Interviewer: The target is an oxidoreductase molybdopterin-binding domain-containing protein from Planctomycetaceae.

Target sequence: MSSSLTICGTIGEPVQLTATELSQLPEAWQVRDLATVVPGREGAAIRLSALLDAFPPTEGATHITLHASRDGFAASLPMEAVRDVGLLVYEQNAAPLTAERGGPFRFLIENAAPCKTAELDACANVKFVDRIEYSRGPGADTR

Starting minibinder: RVVRLDFSFRLFLRAAIEATRRGEMDAEEFRTLVAYFSRGGSEFEAKSPREVELLEAINRRARELQ

Computed backbone of the complex, before any changes:
């Protein structure tokens, strides 16, 4: 049974995409070999900018919130600050992420600052992501 | 010409992903159409015969997926 990424909040139609469906989005949006952009990381990801462009928020949205529902964890980030450096990892070893690998999805920020040193820092590298929520201001943040 | 989304956005999206994978829809067409319908629209004003044909094919495929 495949887990889905949910995109919700201030959006017209809520979106659900499996890892397979994410892997089938246009090639130009993919990072097929994560190591090329995040040294030491394996797997495949889709660029956050592509998700934001294909599934845009309604007018006035300013933030995204990454939810790891299994842990009650959330990190809320300014959308414009993160859009070009965010990556959503959906695959490793040619398969969807297992829980041991931080599945169902992982969020990574390219060149993130050390955790607790900036708004876009390694604390916003979120494991166990299952939901991205758009909002017209800061959303939930358990960091 | 106005082409109507006959099925849920979820089914439309699945059919559009398949069309893109098969090379029948390019990335710009995908982004444009998907972004439009993801905002809650149900009717698209197609400006070319290409757009009409594409949307009608996607609707047929969505019907088959359900």
């Amino acid at each position: 049974m495949s887990s889905s990424l949910t995109i919700c909040g201030t959006i017209g139609e809520p979106v659900q995409l499996t890892a397979t469906e994410l892997s089938q989005l246009p090639e130009a949006w993919q990072v097929r070999d994560l190591a090329t952009v995040v040294p030491g990381r394996e797997g495949a990801a889709i660029r956050l900018s592509a998700l934001l462009d294909a599934f845009p928020p309604t007018e006035g949205a300013t933030h995204i919130t990454l939810h790891a529902s299994r842990d009650g964890f959330a990190a809320s980030l300014p959308m414009e600050a993160v859009r070009d450096v965010g990556l959503l990892v959906y695959e490793q070893n040619a398969a969807p992420l297992t829980a041991e690998r931080g599945g169902p999805f992982r969020f990574l920020i390219e060149n993130a600052a050390p955790c607790k040193t900036a708004e876009l820092d390694a604390c916003a590298n979120v494991k166990f992501v299952d939901r991205i929520e758009y909002s017209r201001g800061p959303g939930a943040d358990t960091r | 010409r106005v082409v109507r989304l006959d099925f849920s956005f979820r089914l439309f999206l699945r059919a559009a992903i398949e069309a893109t994978r098969r090379g029948e829809m390019d990335a710009e067409e995908f982004r444009t159409l998907v972004a439009y319908f993801s905002r809650g629209g149900s009717e698209f004003e197609a400006k070319s015969p290409r757009e009409v044909e594409l949307l009608e094919a996607i609707n047929r495929r969505a019907r088959e997926l359900q």

Designer: All structures and effects here are computed predictions rather than measurements, and real binding may differ.

Interviewer: Does the binder mutation p.Leu13Phe reduce its hold on the target?

Designer: Yes, the predicted hold is greatly reduced. Binder Leu13 sits in the first helix, against target Leu17 and Phe55. With phenylalanine, the binder cannot be placed reliably, perhaps because the rigid ring does not fit this hydrophobic patch. The starting design remains the parent.

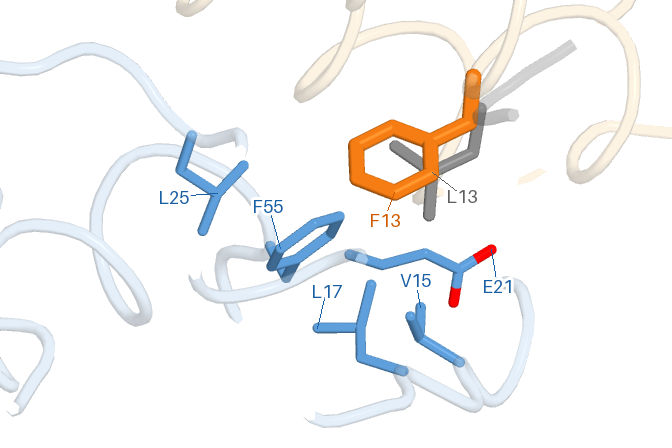
The p.Leu13Phe site near target Leu17 and Phe55, with the old side chain gray, the new one orange and target residues blue. Each close-up shows one of several predicted models, with close polar atoms joined by dashes; the discussion ignores those that don't recur across predictions.

Interviewer: How would you describe the impact of p.Phe30Ile + p.Ala35Gly?

Designer: Strongly negative, by prediction. In the binder's second helix, Phe30 lies against target Leu25, Pro26 and Trp29, while Ala35 meets target Ala54 and Pro56. The mutant has no dependable placement. Losing the ring may cost hydrophobic contact, and glycine may loosen the helix, but their effects cannot be separated.

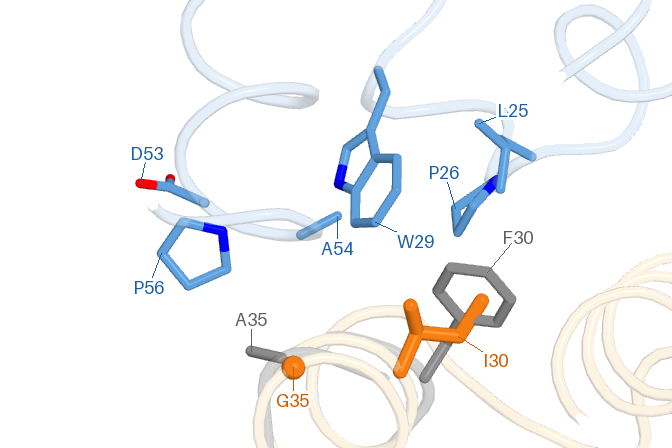
The p.Phe30Ile + p.Ala35Gly sites with target Leu25, Pro26, Trp29, Ala54 and Pro56.

Interviewer: Relative to the parent, would p.Ile17Leu be expected to raise or lower binding?

Designer: Lower it sharply, the prediction says. Binder Ile17, in the first helix, rests against target Glu21, Gln24 and Leu25. With leucine, no convincing complex emerges. The two are the same size, so the position of the branch probably matters.

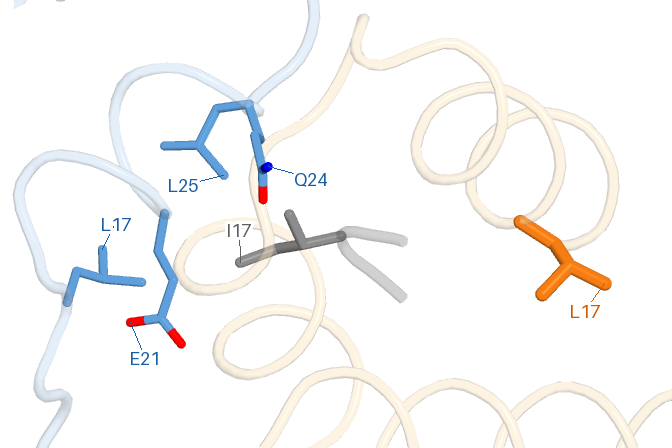
The p.Ile17Leu mutant overlaid on the parent's pose, with target Leu17, Glu21, Gln24 and Leu25.

Interviewer: Give me a call on p.Ala35Phe: keep, cut, or indifferent?

Designer: Cut; predicted binding worsens. Phenylalanine still reaches target Pro56 but loses alanine's contact and backbone hydrogen bond with target Ala54. Binder Phe9 and Phe30 also lose target Phe55 and Pro26, respectively. Gains elsewhere, including hydrogen bonds from binder Arg39 to the target backbone, do not compensate. The ring may be too bulky where the backbones approach so closely.

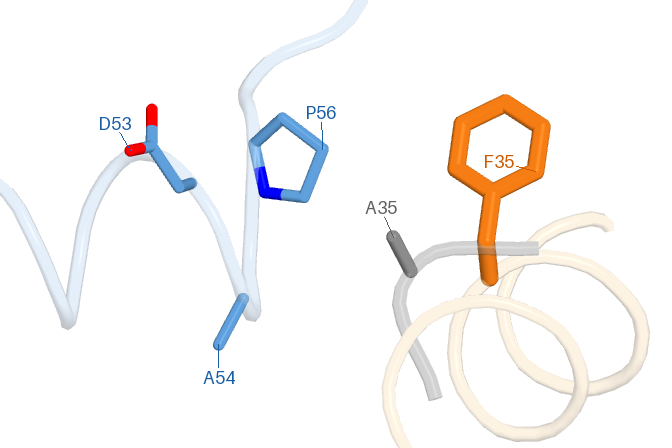
The p.Ala35Phe site with target Asp53, Ala54 and Pro56.

Interviewer: Does p.Leu13Met weaken the hold?

Designer: Yes, the computed hold is much weaker. Methionine keeps leucine's contacts with target Leu17 and Phe55 and adds target Val15. Binder Ala27 gains target Trp29, while binder Phe9 loses target Phe55. These contacts hardly explain so large a drop, though ordering a flexible methionine may carry a cost.

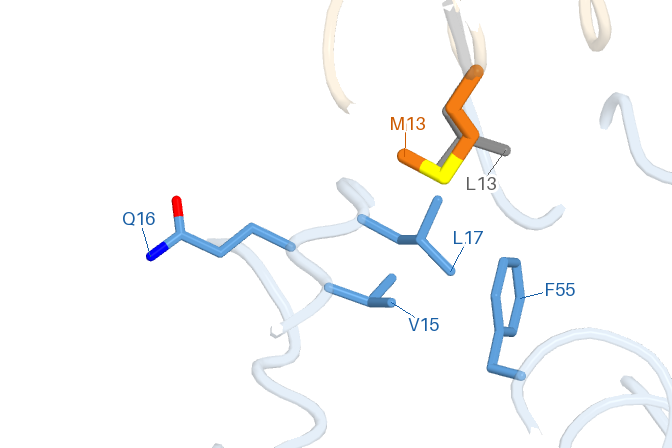
The p.Leu13Met site with target Val15, Gln16, Leu17 and Phe55.

Interviewer: What impact does p.Ala35Ser have on binding?

Designer: A positive one is predicted, and this mutant becomes the parent. Like alanine, serine touches target Ala54 and Pro56 and makes the backbone hydrogen bond with Ala54. The unchanged contacts leave the gain unexplained, but a small polar group may suit a spot so near the target backbone.

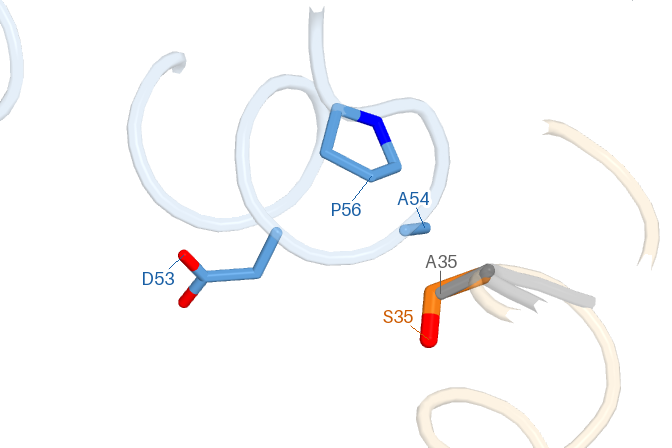
The p.Ala35Ser site with target Asp53, Ala54 and Pro56.

Interviewer: Against this parent, would p.Phe30Asn raise or lower binding?

Designer: It is expected to lower it greatly. Phenylalanine covers target Leu25, Pro26 and Trp29, whereas asparagine only grazes target Gln24, with the binder docked differently. A small amide is probably a poor substitute for a ring on that hydrophobic surface.

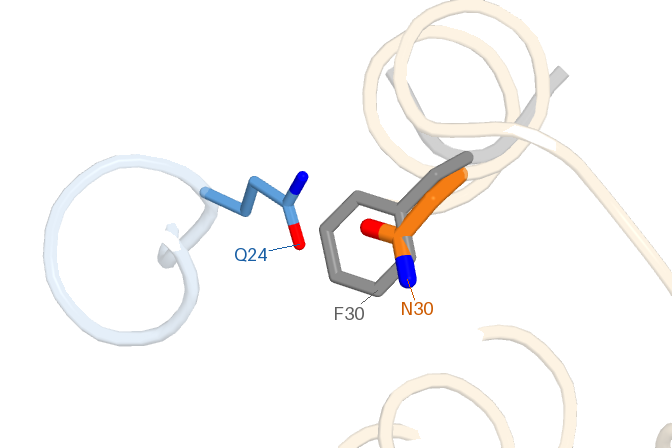
The p.Phe30Asn site near target Gln24, with the parent overlaid on the mutant's pose.

Interviewer: Keep, cut, or indifferent on p.Phe44Ile + p.Ala57Leu?

Designer: Cut; modelled binding is far worse. Binder position 44 is in the second strand and 57 in the third helix, and neither consistently touches the target before or after. Binder Ser35 stops resting against target Ala54 and Pro56, although binder Arg10 and Arg31 gain contacts. The mutations may act indirectly, through the binder's own fold.

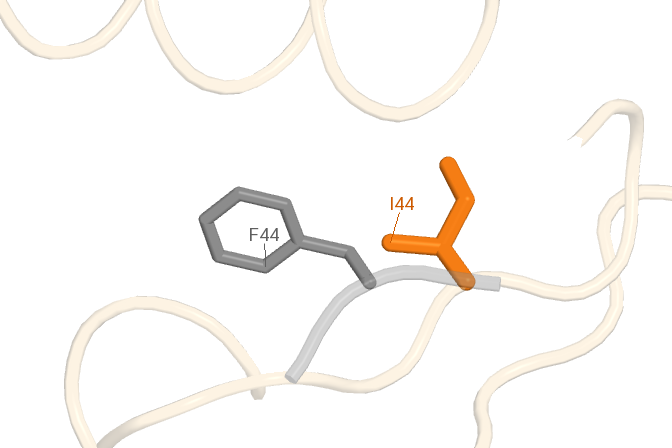
The p.Phe44Ile site, with no target residue near enough to draw.

Interviewer: Does p.Asp26Thr reduce how well the binder holds on?

Designer: No, the predicted hold is about the same, and the parent stays. Neither residue at this binder loop position makes lasting contact with the target, which may be why losing the charge matters little.

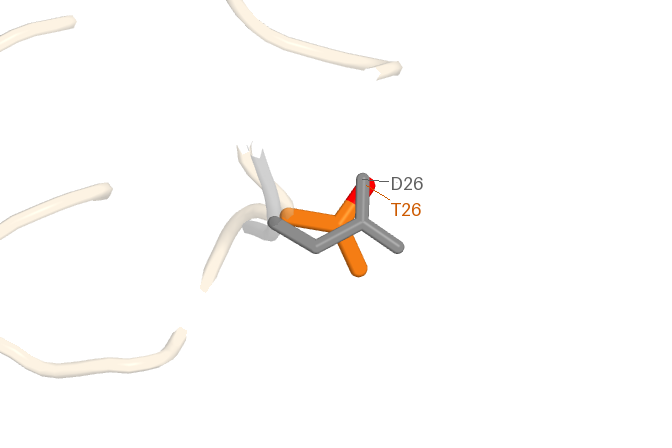
The p.Asp26Thr site, with no target residue within drawing range.

Interviewer: How would you describe the impact of p.Ala19Leu + p.Phe37Arg?

Designer: Positive, by prediction, so both join Ser35 in the parent. Position 19, in the binder's first helix, has no stable target contact either way. Arg37, in the second, only brushes target Glu13, as phenylalanine does. The gains lie elsewhere: binder Phe9 meets target Val15, binder Ala27 meets target Trp29, and binder Arg10 forms a salt bridge with target Glu21. Leucine might steady the helices and arginine might suit the nearby acid, but neither can be credited alone.

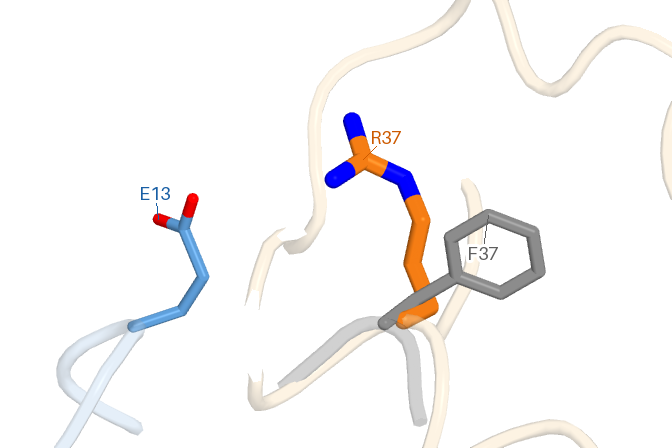
The p.Phe37Arg site with target Glu13.

Interviewer: Would p.Phe7Ile + p.Ser38Val raise or lower binding?

Designer: Lower it considerably, according to the prediction. Ser38, in the binder's second helix, shares a backbone hydrogen bond with target Glu13. In the mutant, the binder shifts and Val38 has no persistent target contact. Binder loop position 7 has none with either residue, though its ring might support the fold. This pair alone cannot tell us which mutation is responsible.

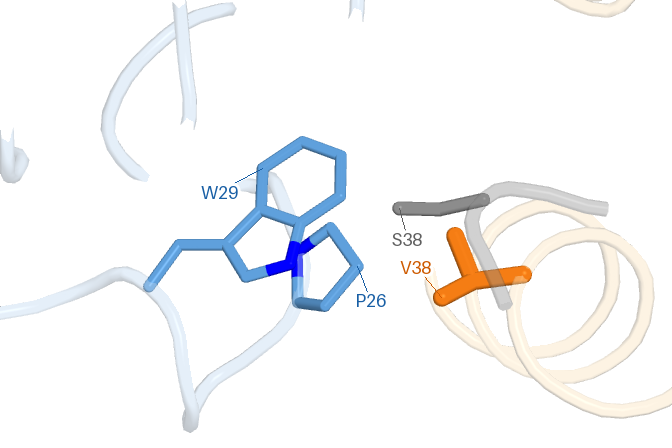
The p.Ser38Val site with target Pro26 and Trp29, the parent overlaid on the mutant's pose.

Interviewer: What is your call on p.Arg21Val + p.Ser38Val?

Designer: Indifferent; predicted binding is flat, and neither is carried forward. Val21, in the binder's first helix, touches target Gln24 as arginine does. Val38 keeps the backbone bond and nestles against target Ile11, Glu13, Phe55 and Pro56. Binder Arg37 gains a salt bridge to target Glu13, while binder Arg10 loses its bridge to target Glu21. Valine can thus be accommodated at 38, which casts suspicion on p.Phe7Ile in the previous mutant.

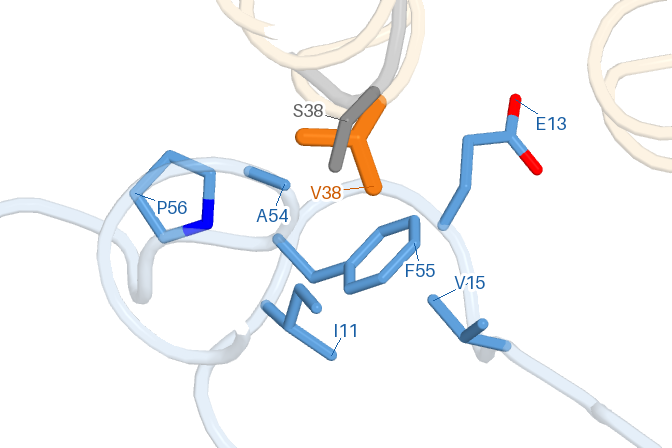
The p.Ser38Val site with target Ile11, Glu13, Phe55 and Pro56.

Interviewer: Does p.Phe9Ile + p.Leu13Val loosen the hold?

Designer: Yes, the modelled hold is reduced. In the binder's first helix, Ile9 keeps target Glu13 and Val15 but loses Phe55, which position 13 still touches as valine. Binder Thr20 and Ala27 lose target Pro26 and Trp29, respectively, despite gains at binder positions 35, 37 and 38. Shorter, beta-branched side chains may fill the patch less well or favor the helix less.

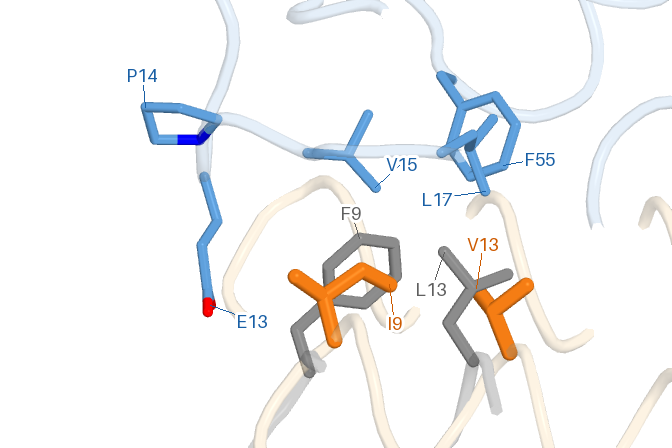
The p.Phe9Ile + p.Leu13Val sites with target Glu13, Val15, Leu17 and Phe55.

Interviewer: What is the impact of p.Leu13Gly + p.Ser35Leu?

Designer: Strongly negative, as computed. In the parent, Leu13 touches target Phe55, and Ser35 touches target Ala54 and Pro56. The mutant yields no trustworthy arrangement. Glycine removes a hydrophobic side chain while leucine adds bulk at a close approach, and either could be to blame.

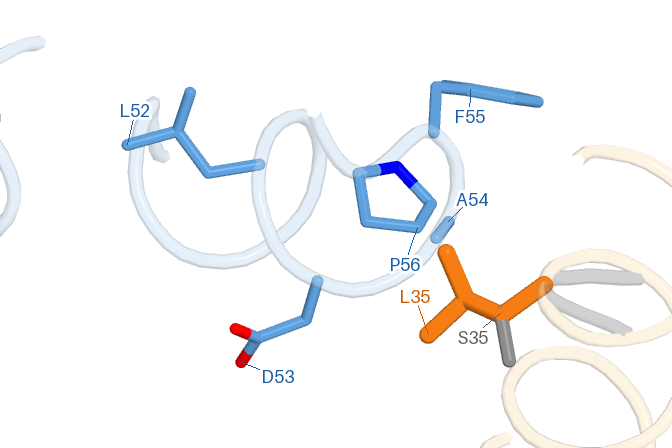
The p.Ser35Leu site with target Ala54, Phe55 and Pro56, the mutant overlaid on the parent's pose.

Interviewer: Relative to the parent, would p.Arg31Tyr + p.Gly40Thr raise or lower binding?

Designer: A large fall is expected. Tyr31, in the binder's second helix, retains arginine's contacts with target Trp29 and Asp53. Binder loop residue Gly40 skims target Glu13, while threonine makes no regular contact. Such small differences do not explain the fall. Losing a positive charge beside Asp53, or glycine's backbone freedom, might.

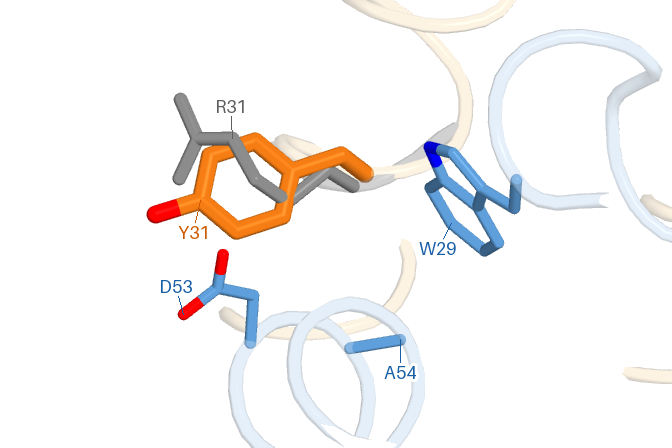
The p.Arg31Tyr site with target Trp29, Asp53 and Ala54.

Interviewer: Give me a call on p.Ile17Leu + p.Ser35Ala: keep, cut, or indifferent?

Designer: Cut; predicted binding worsens greatly. The binder docks differently, with its residue 17 keeping target Glu21 but trading target Gln24 and Leu25 for the target's own Leu17. Binder residue 35 leaves target Ala54 and Pro56 and scarcely reaches target Pro26. This agrees with the single mutants, which favor isoleucine at 17 and serine at 35.

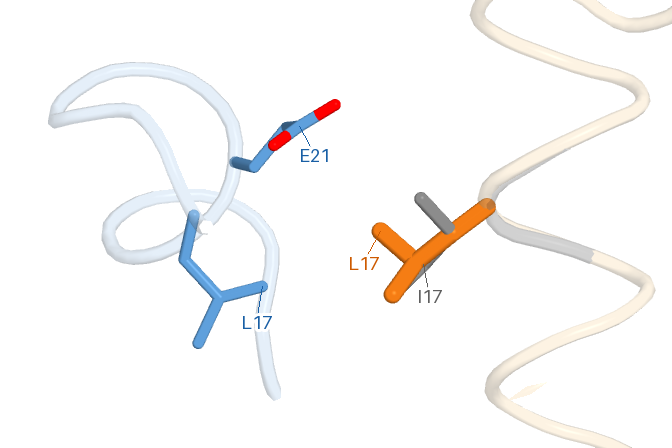
The binder's p.Ile17Leu site with target Leu17 and Glu21, the parent overlaid on the mutant's pose.

Interviewer: Which design comes out best overall?

Designer: The one carrying p.Ala19Leu + p.Ser35 in place of alanine + p.Phe37Arg, written in full as p.Ala19Leu + p.Ala35Ser + p.Phe37Arg. It is predicted to bind far better than the start, with a confidently modelled interface.

Final sequence: RVVRLDFSFRLFLRAAIELTRRGEMDAEEFRTLVSYRSRGGSEFEAKSPREVELLEAINRRARELQ

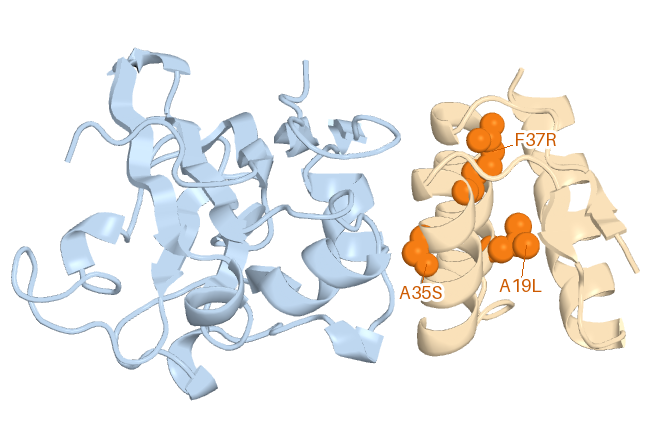
The whole final complex, target pale blue and binder pale orange, with the p.Ala19Leu + p.Ala35Ser + p.Phe37Arg side chains as orange spheres.

Interviewer: What does this target want from a binder?

Designer: The predictions favor two helices covering two hydrophobic patches. Binder Phe9, Leu13 and Val34 gather around target Phe55, while binder Ile17, Thr20, Ala27 and Phe30 cover the region of target Leu25, Pro26 and Trp29. Shape appears to count, with leucine preferred at 13, isoleucine at 17 and phenylalanine at 30 and probably 9.

Around these, they favor a small serine at 35, beside target Ala54 and Pro56, and Leu19 together with Arg37. The best design also places Arg10 by target Glu21, Arg31 by target Asp53 and the backbone of residue 38 by target Glu13, though no mutant isolates their value.

They argue against bulk at 35 and a small polar residue at 30, and suggest caution with binder Phe7, Gly40, Phe44 and Ala57, which may support the fold. Extra contacts alone do not ensure better predicted binding.